The target is PH0763, a putative transcriptional regulatory protein from the Thermococci. Its site is a largely helical patch, with exposed hydrophobic side chains bordered by glutamates and polar loop residues. The binder is a nanobody of 113 residues, numbered sequentially along its chain rather than by an antibody scheme. All structures and binding effects here come from computation, not measurement.

Target sequence: MKTFLTEQQIKVLVLRAKGLKQSEIAKILKTTRANVSILEKRALEKIEKAKNTLLLWEQINSKVNVNVKAGEDIFSVPEKLFKKADEAGVKVPYSTAEIIAFLVEHAPIENRLAKRDFVIFLDSKNRLRISDCLINLDEIEKK

Starting binder: DVQLQASGGGSVQAGGSLRLSCVASQNITDNDLVGWYRQVPGSQRERVALIYQDHTLYAGSVEGRFTISRDNAKNSIYLQMNNLKPEDSAVYYCRAVKNGDYWGQGTQVTVSS

Structure prediction before any mutation:
Amino acid sequence: MKTFLTEQQIKVLVLRAKGLKQSEIAKILKTTRANVSILEKRALEKIEKAKNTLLLWEQINSKVNVNVKAGEDIFSVPEKLFKKADEAGVKVPYSTAEIIAFLVEHAPIENRLAKRDFVIFLDSKNRLRISDCLINLDEIEKK
Amino acid sequence: DVQLQASGGGSVQAGGSLRLSCVASQNITDNDLVGWYRQVPGSQRERVALIYQDHTLYAGSVEGRFTISRDNAKNSIYLQMNNLKPEDSAVYYCRAVKNGDYWGQGTQVTVSS
Repeated sequence: MKTFLTEQQIKVLVLRAKGLKQSEIAKILKTTRANVSILEKRALEKIEKAKNTLLLWEQINSKVNVNVKAGEDIFSVPEKLFKKADEAGVKVPYSTAEIIAFLVEHAPIENRLAKRDFVIFLDSKNRLRISDCLINLDEIEKK
Repeated sequence: DVQLQASGGGSVQAGGSLRLSCVASQNITDNDLVGWYRQVPGSQRERVALIYQDHTLYAGSVEGRFTISRDNAKNSIYLQMNNLKPEDSAVYYCRAVKNGDYWGQGTQVTVSS
């Protein structure tokens, strides 16, 4: 199976998962510890980008998503989510309390207010998700 | 600012009961999110029970054994813990999300087998 990771990056990650230090991995791969460090850093960056790509794909395909602006009261978000779901003919499998609990536990907030812009949406398995990627269909369709 | 004072923790044998109390320095209303979280050393705090308006929410591991309630006349939030298990041992923190996000100081619950 092909991935975005190089063969050397995969070897480094496998050996790190087994508990080896970078210096031990360098010896095994006949390279420097500095090169192992670079390989690991770049591998972890690729993994993070892949996670973000998959989250964005779920977001693009979501029928129920709400943009939340910085400074917005997160207790107003459940009503907006239910409104979007009604418009899409989708049943939200969460109560108001469950949505607020999710927001106070996972969303970028300070006190009760959104600390920055984010999106809350239902993914393909009807789980609540948070994304910091604001998709604006109106901007894409312009010109 | 809201100050929250948690109490009622202690040691109990498995199968026993405890009642936690949390007193707020200001009125707690139905429009506030209030509840209890717990933390074992080395782990993140986890939700135990929340109440908002007329809705309650429980962690799956405590559902049917724990009951959250509030008494507006006393500015108090309660957690009745029945049929306690060793896995319930933790520091329990009350929380109120009002105009801000407020936490109690915690109360230790220890359940021995």

At the start, the binder's Leu33 (in CDR1, the first variable loop), Tyr52 (CDR2), Arg95 and Val97 (both CDR3) together cover the target's Phe75, Ile100 and Val104. In CDR2, Leu50, His55 and Leu57 rest on target Ala101, Ala97 and Glu98, respectively. The binder's framework meets target Glu105 through a hydrogen bond from Tyr37 and a salt bridge from Arg47. Each round mutates the parent sequence, meaning the best design so far.

Round 1 changes aspartate 32 to leucine in CDR1 and leucine 50 to proline in CDR2, and predicted binding drops sharply. Binder Asp32 only grazes target Phe75, while Leu50 sits against target Ala101. The variant has no reliable pose, so its contacts are unknown. Proline restricts the backbone and removes a hydrogen-bond donor, which could distort CDR2, but neither mutation is tested alone.

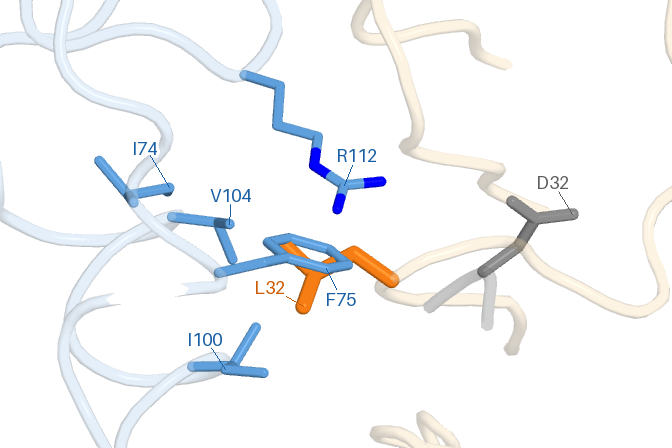
Aspartate 32 to leucine is overlaid on the parent's pose, with the old side chain gray, the new one orange and target residues, including Phe75, Ile100 and Val104, blue. Each close-up shows one of several predicted models, with close polar atoms joined by dashes; the text goes by what most predictions agree on, which may be fewer bonds.

Following leucine 33 to valine and valine 97 to lysine in round 2, predicted binding is greatly reduced. In the parent, both binder residues touch target Phe75, and Leu33 also reaches target Ile100 and Val104. The variant cannot be placed with confidence. Shortening one hydrophobic side chain and putting a charge in place of another plausibly leaves this patch poorly covered.

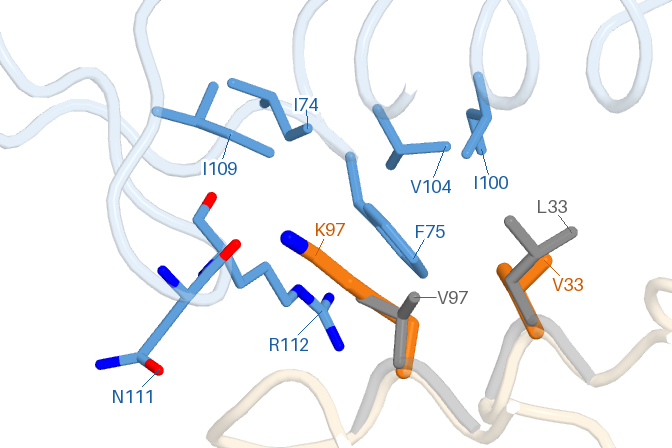
Leucine 33 to valine and valine 97 to lysine are overlaid on the parent's pose near target Phe75, Ile100 and Val104.

Round 3, glycine 100 to leucine and aspartate 101 to lysine in CDR3: modelled binding deteriorates versus the parent sequence. Both original residues just brush target Asn111, and no dependable pose emerges for the variant. Lost flexibility or the reversed charge could be responsible, but the contacts cannot say.

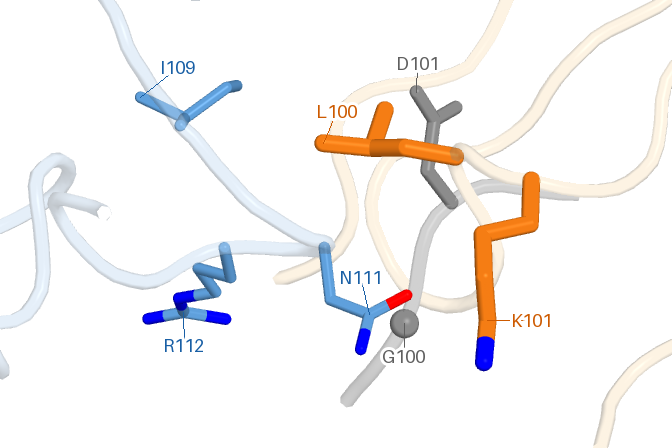
Glycine 100 to leucine and aspartate 101 to lysine are overlaid on the parent's pose beside target Ile109, Asn111 and Arg112.

In round 4, the predicted outcome for valine 97 to aspartate, compared with the parent sequence, is a large loss. The binder's valine lies against target Phe75, whereas the aspartate variant finds no convincing placement. A carboxylate is costly to pull out of water and gains little from a phenyl ring, so this position probably needs a nonpolar side chain.

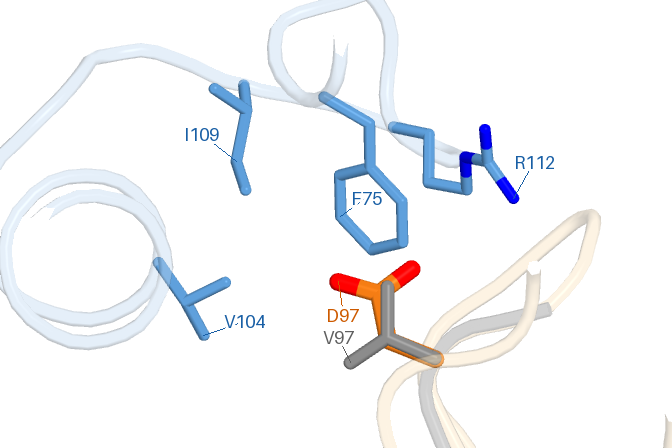
Valine 97 to aspartate is shown with target Phe75, Val104, Ile109 and Arg112.

Given aspartate 101 to tyrosine in round 5, computed binding drops steeply. Binder Asp101 has only marginal contact with target Asn111, and the variant's pose is uncertain, so the contacts do not explain so large an effect. The aspartate may help shape CDR3, or the ring may not fit. The starting binder remains the parent sequence.

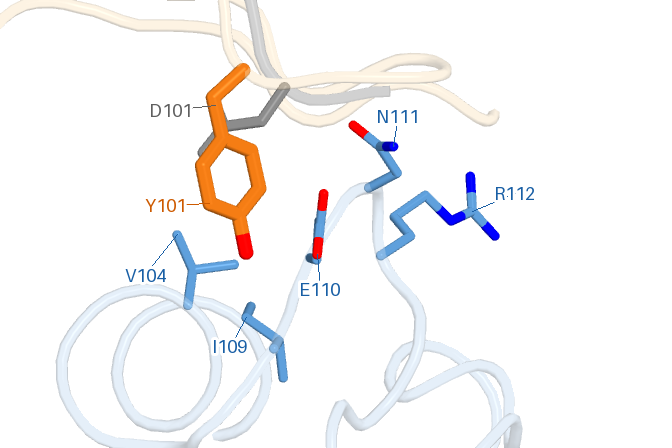
Aspartate 101 to tyrosine appears near target Val104, Glu110 and Asn111.

Following valine 97 to leucine and lysine 98 to glycine in round 6, predicted binding is enhanced. Binder Leu97 keeps the contact with target Phe75 and extends to target Val104 and Asn111. Binder Lys98 skims target Arg112, and the glycine replacing it lightly touches both that arginine and target Asn111. Longer hydrophobic reach may help, as may removing a positive charge near an arginine, but the effects cannot be separated. Elsewhere, binder Leu33 and Arg95 stop packing against target Val104, and binder Tyr37 loses its hydrogen bond to target Glu105. Both mutations are carried forward.

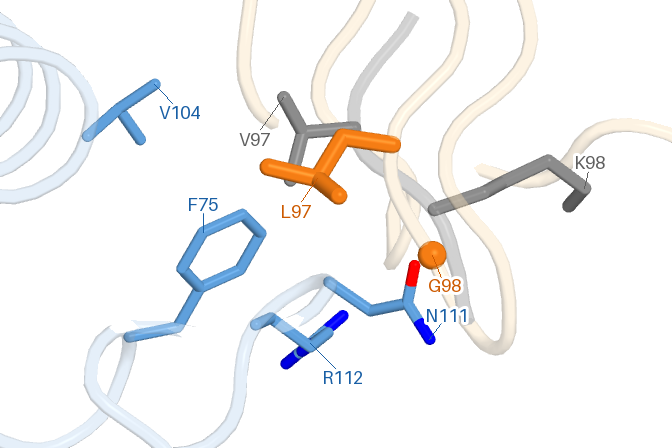
Valine 97 to leucine and lysine 98 to glycine are shown with target Phe75, Val104, Asn111 and Arg112.

Round 7, histidine 55 to glutamate in CDR2: modelled binding improves over the parent sequence. In this parent, the histidine leans on target Thr96. The glutamate instead forms a hydrogen bond with target Ser95 and rests against target Ala97. A carboxylate is a good hydrogen-bond acceptor, and the new bond seems to outweigh both the nearby negative charge of target Glu98 and a lost contact between binder Leu33 and target Ile100. Glu55 joins the parent sequence.

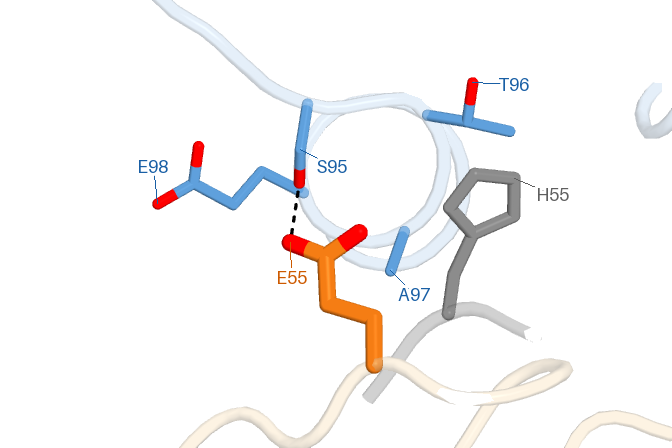
Histidine 55 to glutamate is shown beside target Ser95, Thr96, Ala97 and Glu98.

In round 8, the predicted outcome for asparagine 31 to leucine in CDR1 and arginine 95 to tryptophan in CDR3 is a large loss. Binder position 31 gives up its faint contacts with target Phe75 and Arg112. The tryptophan presses on target Val104, which the arginine now only grazes, and binder Asp32 gains contact with target Phe75. These contacts do not explain the result, and they show that added packing is no guarantee of a better design.

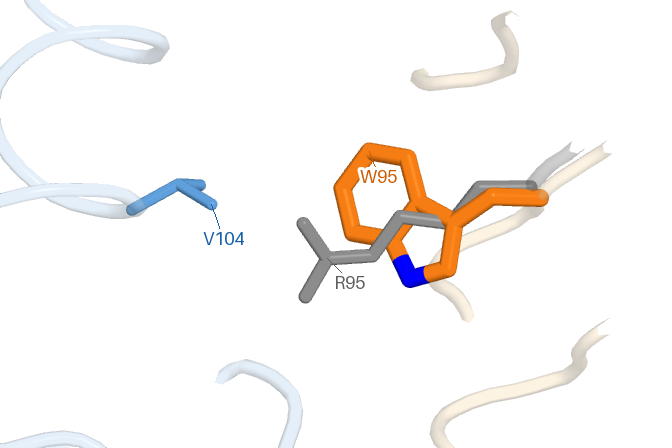
Arginine 95 to tryptophan is shown with target Val104.

Given arginine 95 to histidine alone in round 9, expected binding drops. The binder's arginine just reaches target Val104, while the shorter histidine makes no lasting target contact. Together with the tryptophan variant, this suggests that arginine's flexible reach or its charge offers something these rings do not.

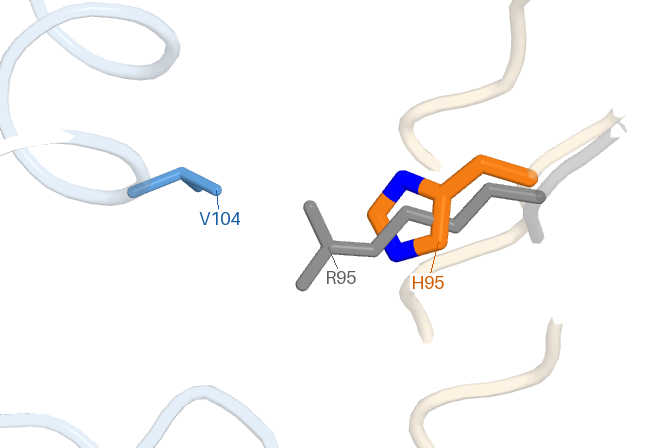
Arginine 95 to histidine is shown with target Val104.

Following glycine 100 to lysine in round 10, predicted binding is essentially unaltered. The binder's lysine settles against target Asn111, which the glycine hardly reaches. The cost of confining a long, charged side chain may offset that contact. The mutation is not kept.

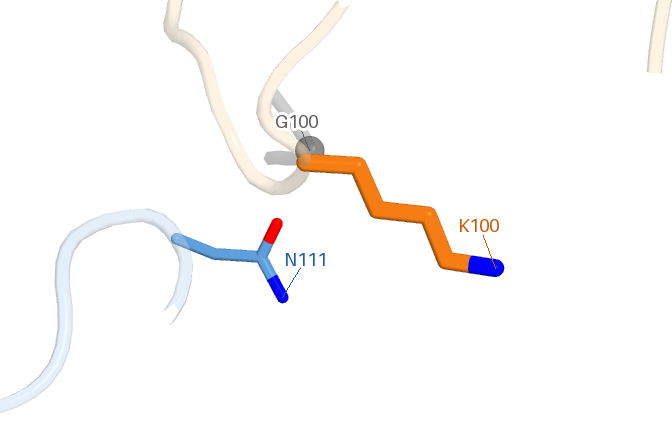
Glycine 100 to lysine appears beside target Asn111.

Round 11, threonine 56 to isoleucine in CDR2 and glycine 100 to leucine in CDR3: computed binding improves over the parent sequence. Binder position 56 has no consistent target contact before or after. Binder Leu100 packs against target Asn111, as lysine does but without the charge, and binder Tyr37 again touches and hydrogen-bonds to target Glu105. The leucine offers the more visible explanation, although an indirect effect of the isoleucine cannot be excluded. Its acceptance here also casts suspicion on binder Lys101 in round 3, albeit in a different parent. Both mutations are carried forward.

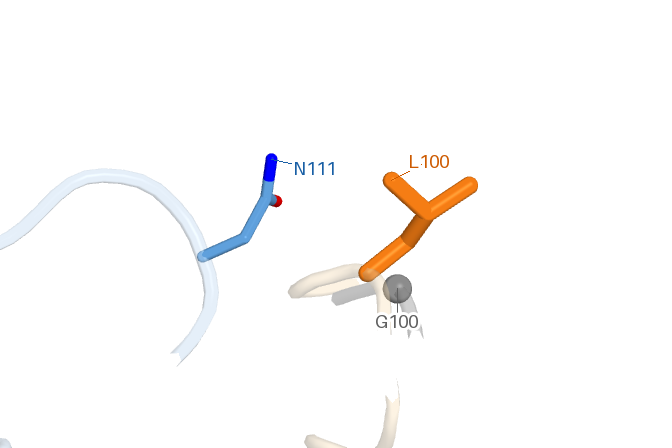
Glycine 100 to leucine appears beside target Asn111.

In round 12, the predicted outcome for tyrosine 52 to phenylalanine and glycine 98 to arginine is a loss against the parent sequence. The binder's ring stays on target Phe75 and Ile100 but trades target Ala97 for Thr96. The new arginine, like the glycine, only skims target Arg112. Binder Leu33 regains target Ile100, but binder Tyr37 lets go of target Glu105, and binder Arg95 of target Val104. Charge repulsion or a stiffer CDR3 could shift the fit, though neither mutation is isolated.

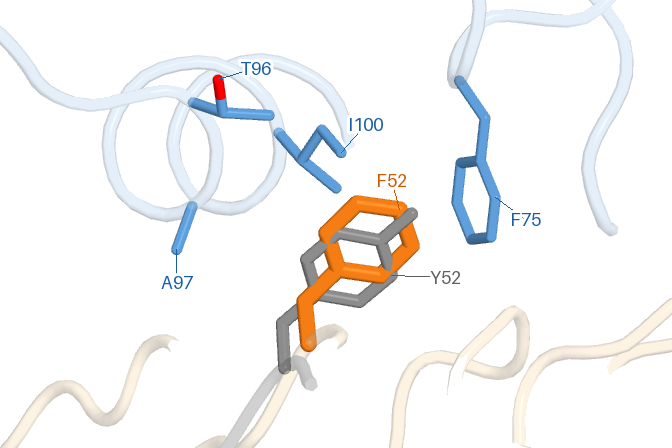
Tyrosine 52 to phenylalanine is shown with target Phe75, Thr96, Ala97 and Ile100.

Given tyrosine 52 to phenylalanine and glutamine 53 to arginine in round 13, modelled binding stays about level. Binder Phe52 keeps the tyrosine's contacts with target Phe75, Ala97 and Ile100 and adds Thr96, while neither residue at binder position 53 engages the target steadily. The tyrosine hydroxyl therefore looks dispensable, making binder Arg98 the likelier liability in round 12. The parent sequence stands.

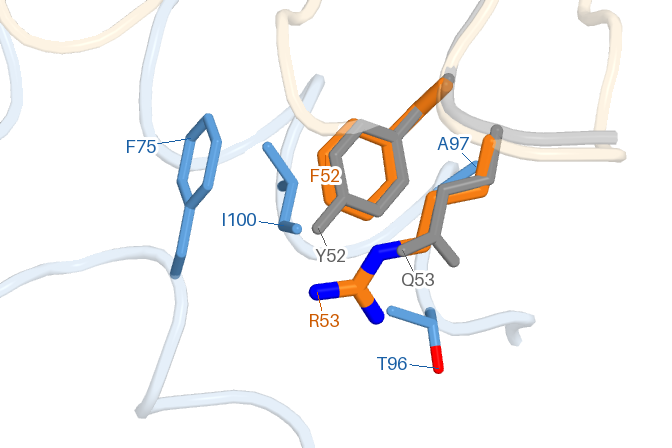
Tyrosine 52 to phenylalanine and glutamine 53 to arginine are shown with target Phe75, Thr96, Ala97 and Ile100.

Following tyrosine 52 to tryptophan and leucine 97 to methionine in round 14, predicted binding is about unchanged. The tryptophan touches the same target residues as the tyrosine. The methionine holds target Phe75 and Val104 but not Asn111 or Arg112, which the leucine reaches in this parent, and binder Leu33 picks up target Ile100. Keeping an aromatic ring and a flexible nonpolar chain apparently preserves the hydrophobic cover. Neither mutation is kept.

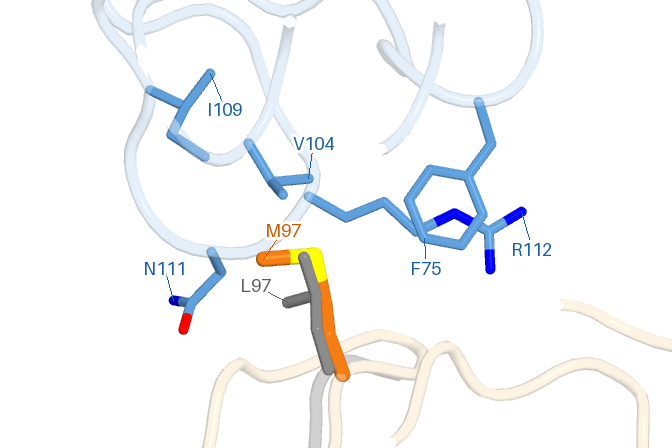
Leucine 97 to methionine appears among target Phe75, Val104, Ile109, Asn111 and Arg112.

Round 15, tyrosine 52 to arginine and leucine 97 to phenylalanine: computed binding holds roughly steady versus the parent sequence. Binder Arg52 retains only target Ile100, whereas binder Phe97 keeps the leucine's partners and adds target Ile74 and Ile109. Binder Asn99 gains a hydrogen bond to target Arg112 and binder Leu33 meets target Ala101, while binder Arg95 leaves target Val104. Gains around CDR3 may cancel losses in CDR2, but single mutations would be needed to tell. The parent sequence is retained.

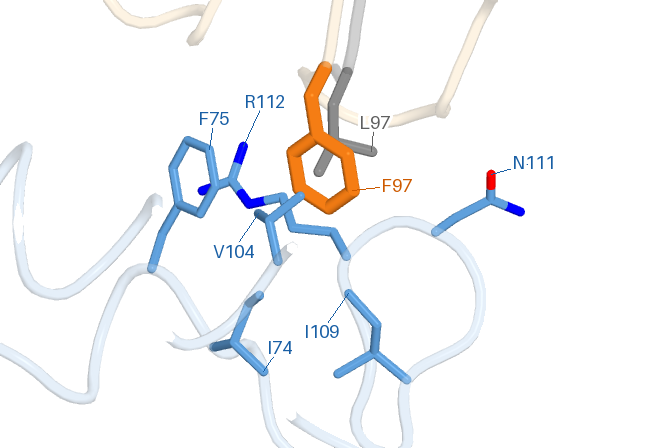
Leucine 97 to phenylalanine appears among target Ile74, Phe75, Val104, Ile109, Asn111 and Arg112.

In round 16, the predicted outcome for asparagine 31 to phenylalanine is a wash. The asparagine brushes target Phe75 and Arg112, and the phenylalanine finds no stable target partner. Next door, binder Asp32 gains packing against target Phe75 and a salt bridge with target Arg112, without any clear net benefit. The mutation is not kept.

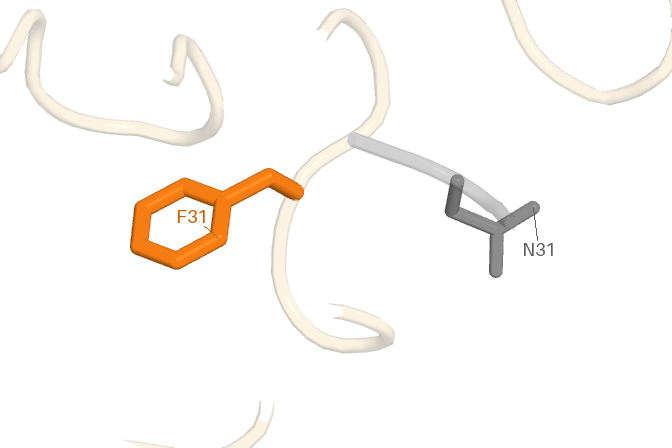
Asparagine 31 to phenylalanine is shown with the parent overlaid on the new pose and no target residue close enough to draw.

The best design overall comes from round 11 and carries histidine 55 to glutamate, threonine 56 to isoleucine, valine 97 to leucine, lysine 98 to glycine and glycine 100 to leucine. It is predicted to bind far better than the starting binder, with moderate confidence in the modelled interface.

Final binder: DVQLQASGGGSVQAGGSLRLSCVASQNITDNDLVGWYRQVPGSQRERVALIYQDEILYAGSVEGRFTISRDNAKNSIYLQMNNLKPEDSAVYYCRALGNLDYWGQGTQVTVSS

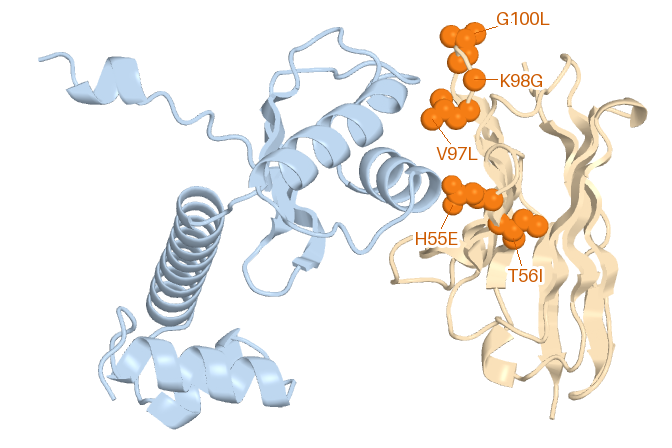
The whole final complex is shown with the target pale blue, the binder pale orange and the side chains that differ from the start as orange spheres.

For this target, the predictions favor hydrophobic cover over its Phe75, Ile100 and Val104. Binder position 97 suits leucine, with methionine and phenylalanine tolerated in paired mutations. An aromatic ring at binder position 52 gives broad contact, though it need not be tyrosine, and binder Leu33, Leu50 and Leu57 complete the packing. Around that center, the predictions favor polar partners: binder Glu55 for target Ser95, and binder Tyr37 and Arg47 for target Glu105. In CDR3, they favor keeping Arg95 and a small Gly98, with Leu100 and Asp101 against target Asn111, where the aspartate also makes a backbone hydrogen bond.

The predictions argue against a charge at binder position 97, a ring in place of binder Arg95, and replacing binder Asp101. Less certainly, because each comes with another mutation, they disfavor valine at binder position 33, proline at 50 and arginine at 98.